# A minibinder against a pyridoxamine 5'-phosphate oxidase family protein

The binder covers a surface made of a helix that mixes acidic side chains with leucines, neighbouring strands that offer a tryptophan and an isoleucine, and a rim of largely polar loops. This surface belongs to a pyridoxamine 5'-phosphate oxidase family protein from Parenemella sanctibonifatiensis, and the binder is a helical protein of 76 residues.

Target sequence: MSQTHTRAEESGRFEQLPADECWLLLEQSAVARLAYVLAGRLELLPVTFRTYEGDGVRGLVFRTAASTRLAGLVEPTDAVVELDELDPDTATGWSVVARVRTGPAPDGVELPQPWAPGQRDVCIGLQVTSISGRIVSAPQQS

Starting binder: SLVERIKKRLSKSPPSDKQDIVQAIILGREFKEDGYTDEEIDEALDELVKFRKENQGATKKQLEEFKEKVKEKFNQ

Here is the predicted structure of the unmutated complex.
Amino acid sequence: MSQTHTRAEESGRFEQLPADECWLLLEQSAVARLAYVLAGRLELLPVTFRTYEGDGVRGLVFRTAASTRLAGLVEPTDAVVELDELDPDTATGWSVVARVRTGPAPDGVELPQPWAPGQRDVCIGLQVTSISGRIVSAPQQS
Amino acid sequence: SLVERIKKRLSKSPPSDKQDIVQAIILGREFKEDGYTDEEIDEALDELVKFRKENQGATKKQLEEFKEKVKEKFNQ
Repeated sequence: MSQTHTRAEESGRFEQLPADECWLLLEQSAVARLAYVLAGRLELLPVTFRTYEGDGVRGLVFRTAASTRLAGLVEPTDAVVELDELDPDTATGWSVVARVRTGPAPDGVELPQPWAPGQRDVCIGLQVTSISGRIVSAPQQS
Repeated sequence: SLVERIKKRLSKSPPSDKQDIVQAIILGREFKEDGYTDEEIDEALDELVKFRKENQGATKKQLEEFKEKVKEKFNQ
């Protein structure tokens, strides 16, 4: 049953991305959608982020102004991060979903200085508890 | 690992977008499943970087034809 020749006619193979491939894509990315629940309300916002790794954990970090609702994520809660891109030329894209636990940015990440004097920024850490990804295909137009 | 092989190419020739990374992942996975060696996968990844640089806007069909030509070379 194994096929050793070209499999150009089969579709759908290898659509899932293992974690290391997901992290490669995240490490080359800068913006993600962050979904979380606050006071019973589901929120969804874009955040500009960096990845981090240390002490056996991997995650994302971002800054937000202390006056925003996002600053409340210093209190631990569960959230979801999502990224995706589609290339119309190849009709191929990718998506990554990460489940995270929020909190203060981890040790070893220096607190960023405020953008302007007097502005109170907070750094939020998103410790990844699970990560999955997919290669996404759309039909090509002939 | 495939990720390490792709990272080597990224440091030498940074991608213009993340689709270059996705196509490298797809190529490496397909070639590994088809039984090609790590050295053959390295060569195929180098050829992919060149192909995508020279053929911006290549369609999925053109990309599949490219991969078949690389495999034909390895099978001779």

All structures and binding outcomes here are computed, not measured. Each mutant is built on the incumbent, the best design so far, and compared with it.

## Helices 1 and 2 along the target helix

What happens with glycine in place of the binder's Ile6 and aspartate in place of Glu33?

Result: The mutant ranks worse than the starting design. Ile6, in helix 1, rests against target Leu24, and glycine has no side chain to do so. Position 33, in helix 2, gives up only a faint touch on target Phe14. Binder Val3 also loses Leu24, so thinner packing there is a plausible cause.

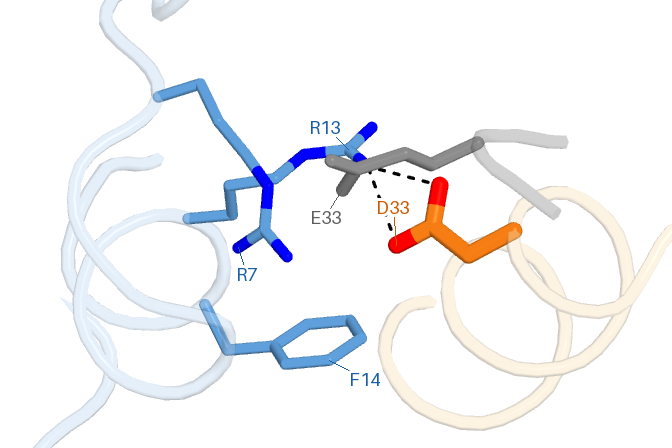
Aspartate (new, orange) in place of the binder's Glu33 (old, gray), with target Arg7, Arg13 and Phe14 in blue. Throughout, dashed lines are the polar contacts of just the one model drawn; the description keeps to bonds found in a majority of the models.

How does helix 2 fare with isoleucine in place of Lys18 and tryptophan in place of Ile25?

Result: Predicted affinity falls sharply. Lys18 normally pairs with target Glu85 and lies along target Gln28, Ser29 and Trp94, while Ile25 meets target Glu21. The mutant cannot be placed reliably on the target. Tryptophan may be too bulky here, but the two effects cannot be separated.

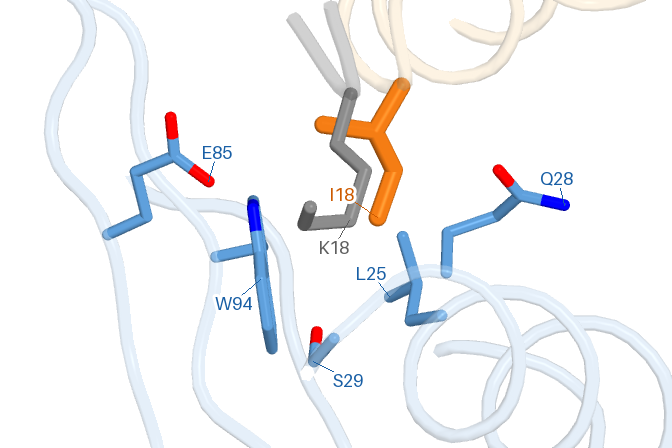
Isoleucine in place of Lys18, with target Gln28, Glu85 and Trp94.

What about glutamine in place of Lys18, phenylalanine in place of Arg29 and threonine in place of Glu33, all in helix 2?

Result: This mutant scores far below the incumbent, and its binding geometry is uncertain. Arg29 forms a salt bridge with target Glu21 and a hydrogen bond to the backbone of target Gln16, neither of which a phenyl ring can supply. The charges at binder positions 18 and 33 disappear too, so no single swap takes the blame.

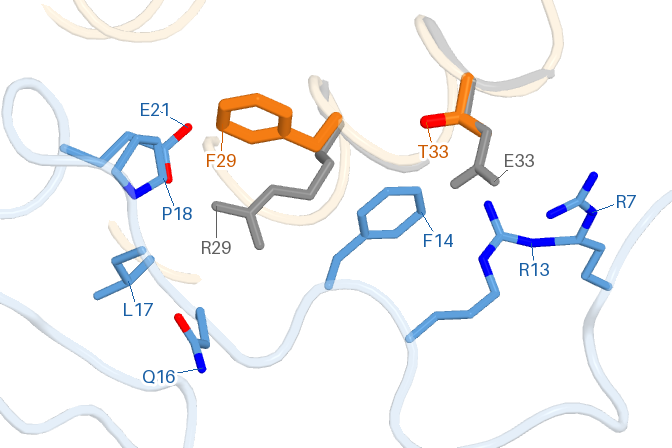
Phenylalanine in place of Arg29 and threonine in place of Glu33, overlaid on the earlier pose, with target Phe14, Gln16 and Glu21.

What follows from threonine in place of Gln19 and asparagine in place of Ile25 in the same helix?

Result: A much weaker binder is expected. Thr19 hydrogen-bonds to target Asp87, whereas glutamine reaches target Thr90. Asn25 hydrogen-bonds to target Glu21 and touches target Leu17, but binder Val3 and Ile6 both lose target Leu24. The new polar bonds apparently fail to repay the lost nonpolar packing.

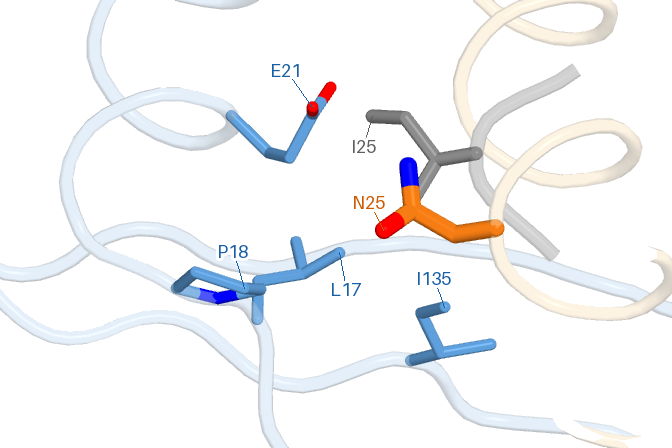
Asparagine in place of Ile25, with target Leu17, Glu21 and Ile135.

How does the binder respond to tyrosine in place of Lys7 and glycine in place of Arg29?

Result: The pair is predicted to destabilize the complex greatly, and no dependable pose emerges. Lys7, in helix 1, ordinarily covers target Leu24 and pairs with target Glu27, while Arg29 pairs with target Glu21. Removing both positive charges probably suits this acidic helix poorly, and glycine may also loosen helix 2.

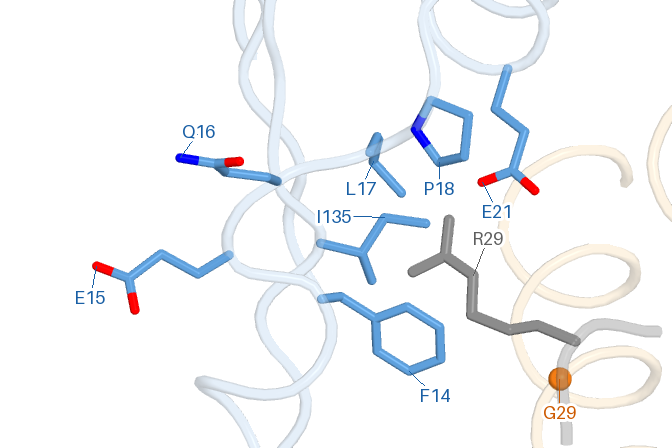
Glycine in place of Arg29, with target Glu15, Gln16 and Glu21.

## The helices and the loop before helix 4

What comes of glutamine in place of Ile6 and, in the binder's loop, glutamate in place of Gly57?

Result: The mutant ranks far worse. Gln6 still lies against target Leu24, but binder Lys7 loses its salt bridge to target Glu27. Glu57, like the glycine, only grazes target Asp89. A polar group against leucine and an acid beside an acid could both be costly.

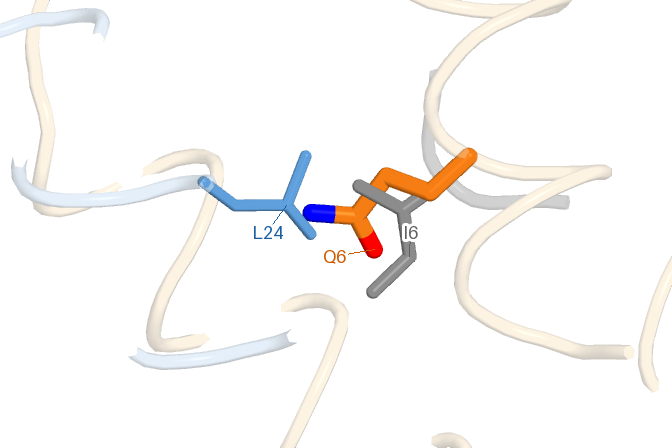
Glutamine in place of Ile6, with target Leu24.

What if the binder has glutamate in place of Asp34, histidine in place of Ala58 and tryptophan in place of Glu68?

Result: Predicted affinity falls. The longer acid at position 34, in helix 2, loses the salt bridge to target Arg7, and binder Val3 slips off target Leu24. Those losses may outweigh the loop's closer contact with target Thr90 through His58. Position 68, in helix 4, has no lasting contact before or after.

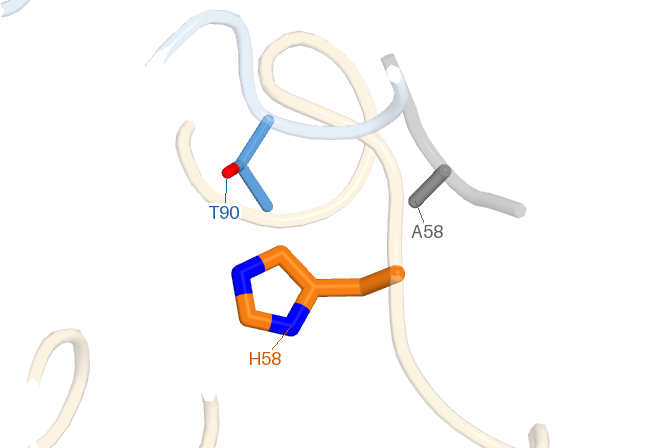
Histidine in place of Ala58, with target Thr90.

How does helix 2 take tyrosine in place of both Val22 and Arg29, with leucine in place of Glu33?

Result: The mutant scores far below the starting design, still the incumbent. Val22 normally sits against target Trp94, where a large ring may not fit, and tyrosine cannot reproduce Arg29's salt bridge to target Glu21. Without a trustworthy pose, both explanations are tentative.

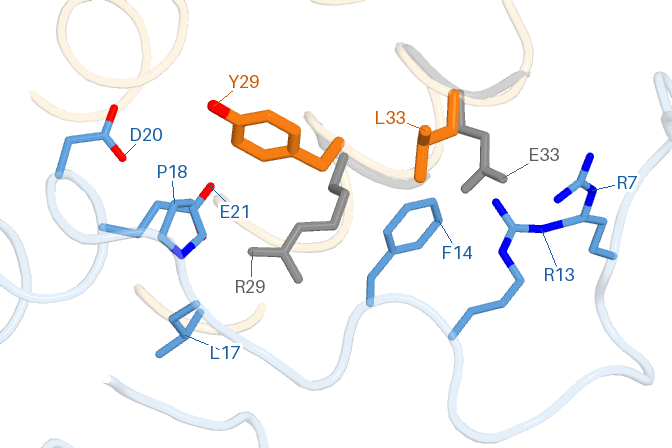
Tyrosine in place of Arg29 and leucine in place of Glu33, overlaid on the earlier pose, with target Arg13, Phe14 and Glu21.

What about aspartate in place of the binder's Glu33 and lysine in place of Gly57?

Result: This mutant ranks better and becomes the incumbent, carrying both swaps forward. Asp33 has no steady partner, and Lys57 only brushes target Asp89. Elsewhere, binder Leu63 gains target Thr90 while binder Val3 loses target Leu24. A positive charge near an acidic loop might help, but the direct contacts do not explain the gain.

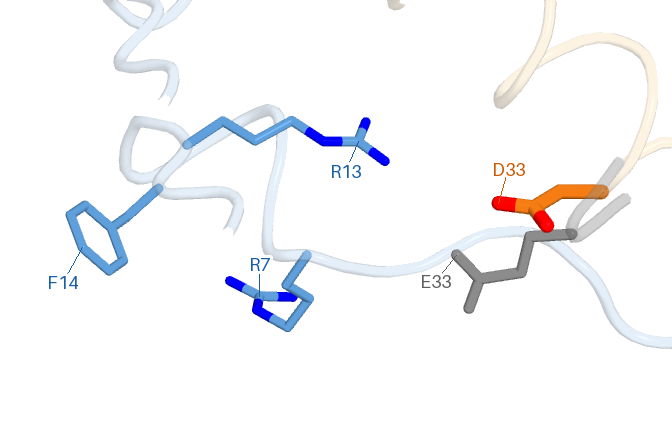
Aspartate in place of Glu33, with target Arg7, Arg13 and Phe14.

What happens in the binder's loops with serine in place of Pro15 and glycine in place of Lys57?

Result: The ranking is about level, and the incumbent stays. Position 15 holds no stable contact either way, position 57 still skims target Asp89, and binder Gln19 loses its hydrogen bond to target Thr90. Lys57 seems dispensable, unless the serine compensates for it.

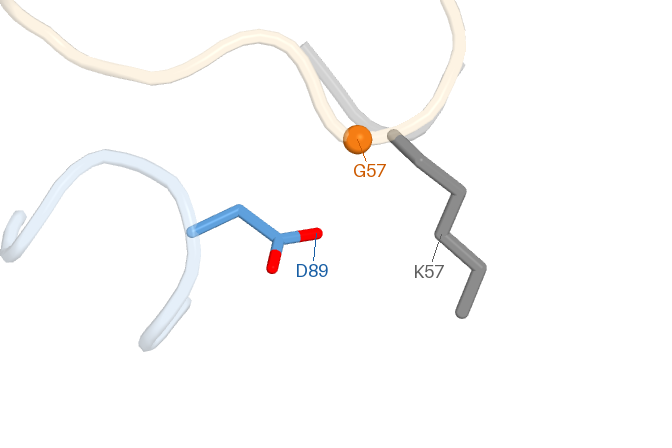
Glycine in place of Lys57, with target Asp89.

## Around the target's strands and loops

How does the binder fare with phenylalanine in place of Ile26, proline in place of Glu30 and arginine in place of Lys60?

Result: Predicted affinity drops steeply, and the pose is unresolved. In the incumbent, Ile26 meets target Ile135, Glu30 hardly reaches target Arg13, and Lys60 of helix 4 holds target Asp89, Thr90 and Ala138. Proline could distort helix 2, though either larger side chain might also interfere.

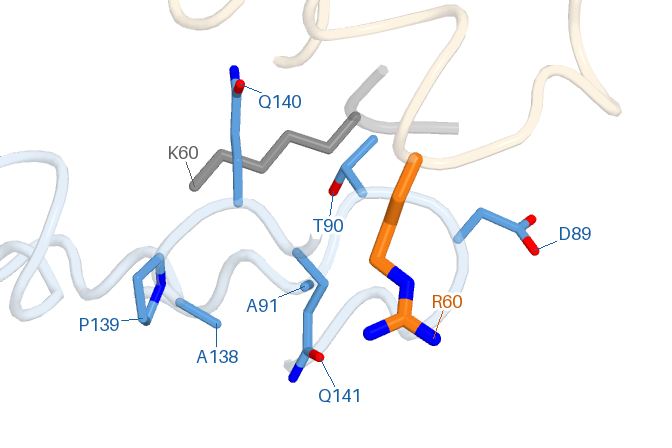
Arginine in place of Lys60, overlaid on the earlier pose, with target Asp89, Thr90, Ala138 and Gln140.

What follows from asparagine in place of the binder's Lys18 and glycine in place of Lys57?

Result: Predicted affinity is essentially unchanged, and neither swap is kept. Asn18 gives up the salt bridge to target Glu85, but stays against target Leu25 and Trp94 and hydrogen-bonds to target Ser29. Binder Leu63 loses target Thr90. A compact polar side chain can apparently stand in for the charge at position 18.

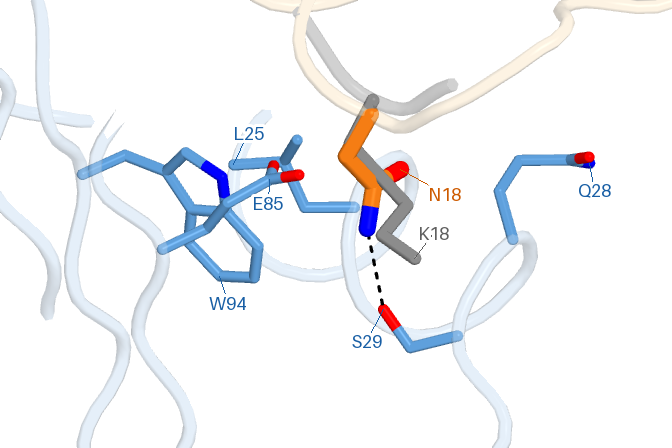
Asparagine in place of Lys18, with target Leu25, Ser29, Glu85 and Trp94.

Where the binder's loop enters helix 4, what about tryptophan in place of Gln56, glutamine in place of Thr59 and arginine in place of Lys60?

Result: The mutant is expected to be a weaker binder. Arg60 keeps target Thr90 and Ala138 and adds target Gln140, but the backbone-to-backbone hydrogen bond with target Asp89 is gone. Position 56 loses its slight touch on Asp89, while position 59 retains one. Together the swaps may shift the backbone out of alignment.

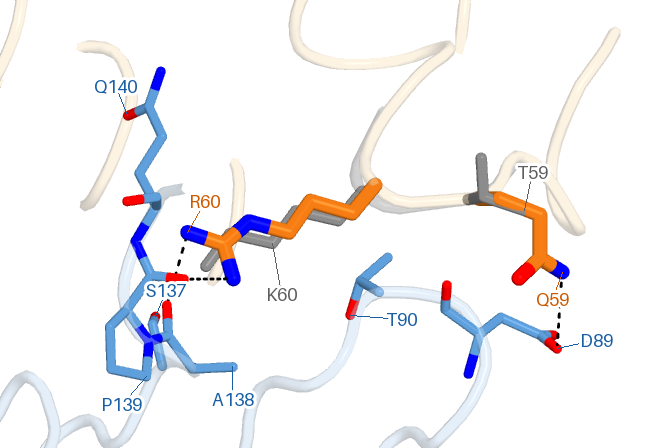
Arginine in place of Lys60 and glutamine in place of Thr59, with target Asp89, Thr90, Ala138 and Gln140.

## The shared face of helices 1 and 2

What comes of arginine in place of the binder's Leu10 and tyrosine in place of Lys18?

Result: The mutant ranks far worse. Leu10 scarcely reaches target Leu24, whereas Arg10 hydrogen-bonds to target Gln28. Tyr18 keeps target Trp94 and trades the salt bridge with target Glu85 for a hydrogen bond, but no longer lies on target Leu25 or Gln28. That lost packing may matter, as might disturbing the binder's fold by removing a leucine.

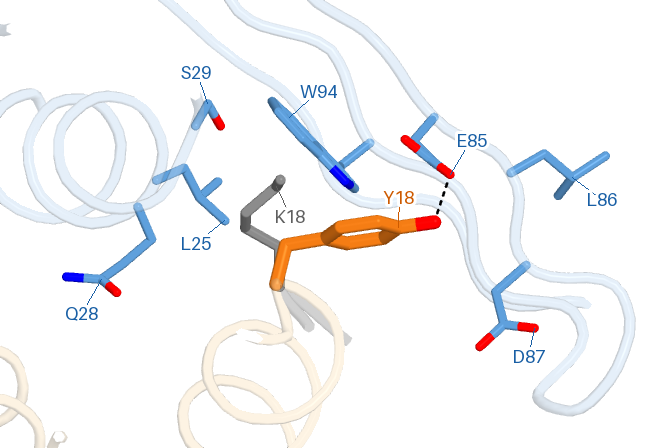
Tyrosine in place of Lys18, with target Leu25, Gln28, Glu85 and Trp94.

What if the binder carries valine in place of Lys7 and asparagine in place of Gln19?

Result: These swaps are predicted to destabilize the complex severely. Asn19 hydrogen-bonds to target Asp87 and Thr90, but Val7 cannot pair with target Glu27 and only grazes target Leu24. Binder Ile6 loses that leucine too, so a looser hold by helix 1 is a likely explanation.

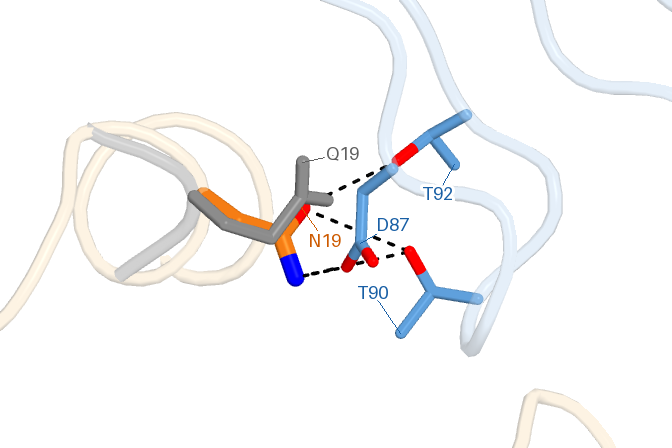
Asparagine in place of Gln19, with target Asp87, Thr90 and Thr92.

How does the binder respond to aspartate in place of Leu2, tyrosine in place of Lys18 and glutamine in place of Ile25?

Result: It scores far below the incumbent, with no reliable placement. The incumbent's Ile25 nestles among target Leu17, Glu21 and Ile135, a partly greasy site that may disfavor an amide. Aspartate could also repel Glu21, and Tyr18 again removes the salt bridge to target Glu85.

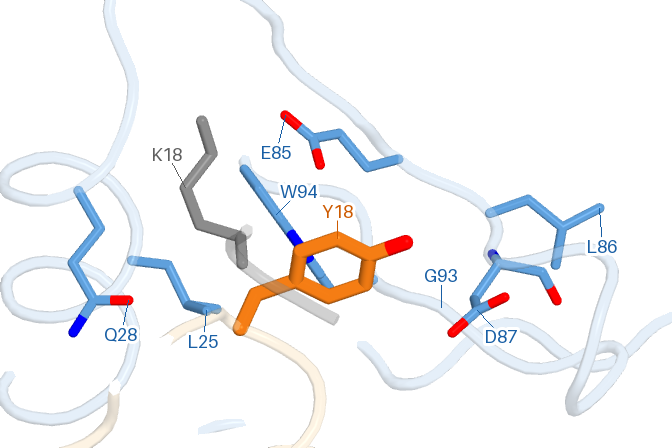
Tyrosine in place of Lys18, with target Leu25, Glu85, Asp87 and Trp94.

What about alanine in place of the binder's Val3, leucine in place of Ile26 and asparagine in place of Thr59?

Result: Predicted affinity rises, and all three swaps pass into the new incumbent. Ala3 touches target Leu24 as well as target Asp20 and Glu21. Leu26 keeps target Ile135 and extends to target Thr92 and Ser137, while binder Gln19 gains a hydrogen bond to Thr92. Position 59 stays at the fringe of target Asp89. A closer fit of both helices seems plausible, though no swap is tested alone.

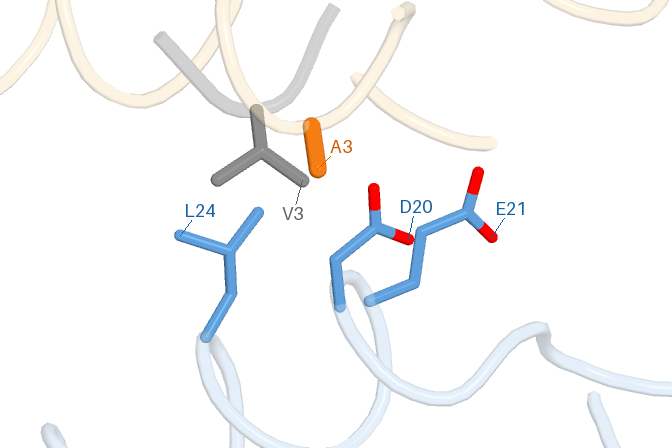
Alanine in place of Val3, with target Asp20, Glu21 and Leu24.

What happens with tyrosine in place of the binder's Gln23 and glycine in place of Lys57?

Result: The mutant ranks far worse. Gln23, in helix 2, lightly brushes target Thr90 and Thr92, whereas tyrosine settles against Thr90. Position 57 has no steady partner either way. These contacts do not explain the fall, but the glycine swap appears in two neutral mutants, making tyrosine the likelier cause.

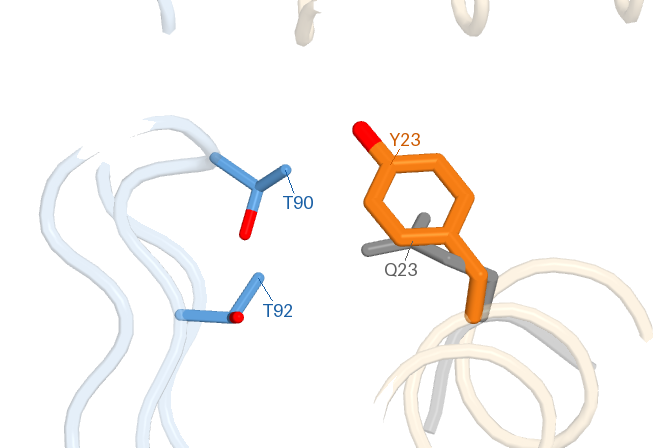
Tyrosine in place of Gln23, with target Thr90 and Thr92.

## The whole interface

The best design overall ranks far better than the start, from which it differs by Ala3, Leu26, Asp33, Lys57 and Asn59.

Final binder: SLAERIKKRLSKSPPSDKQDIVQAILLGREFKDDGYTDEEIDEALDELVKFRKENQKANKKQLEEFKEKVKEKFNQ

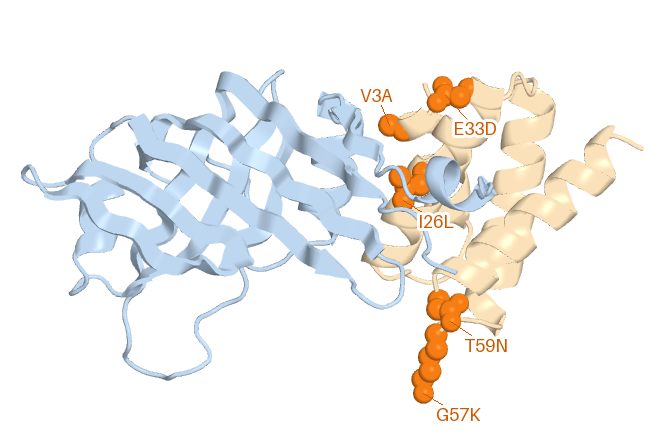
The final complex, with the target pale blue, the binder pale orange and the side chains changed from the start as orange spheres.

The final interface is modelled with confidence, and the predictions favor an aliphatic centre of modest side chains. Binder Ala3, Ile6, Ile21 and the stem of Lys7 surround target Leu24. Binder Ile25 and Leu26 cover target Ile135, and binder Val22 meets target Thr92.

Around that centre, they favor basic and hydrogen-bonding groups. Binder Arg29 pairs with target Glu15 and Glu21, and binder Lys18 with target Glu85, although asparagine appears tolerable at position 18. Binder Gln19 bonds to target Thr90 and Thr92, and binder Lys60 to the target backbone at Asp89 and Ala138. At the edge, binder Asp33 now pairs with target Arg13, despite the like charge of target Glu15 nearby.

The cautions are less certain because every mutant combines swaps. The predictions argue against glycine or glutamine at binder position 6, amides at 25, proline within helix 2, and giving up Lys7, Arg29 or Lys60. Every mutant that adds an aromatic ring to helix 2 ranks far worse, so the favored binder keeps that face compact, with aliphatic side chains on the target's nonpolar patch and complementary polar groups around it.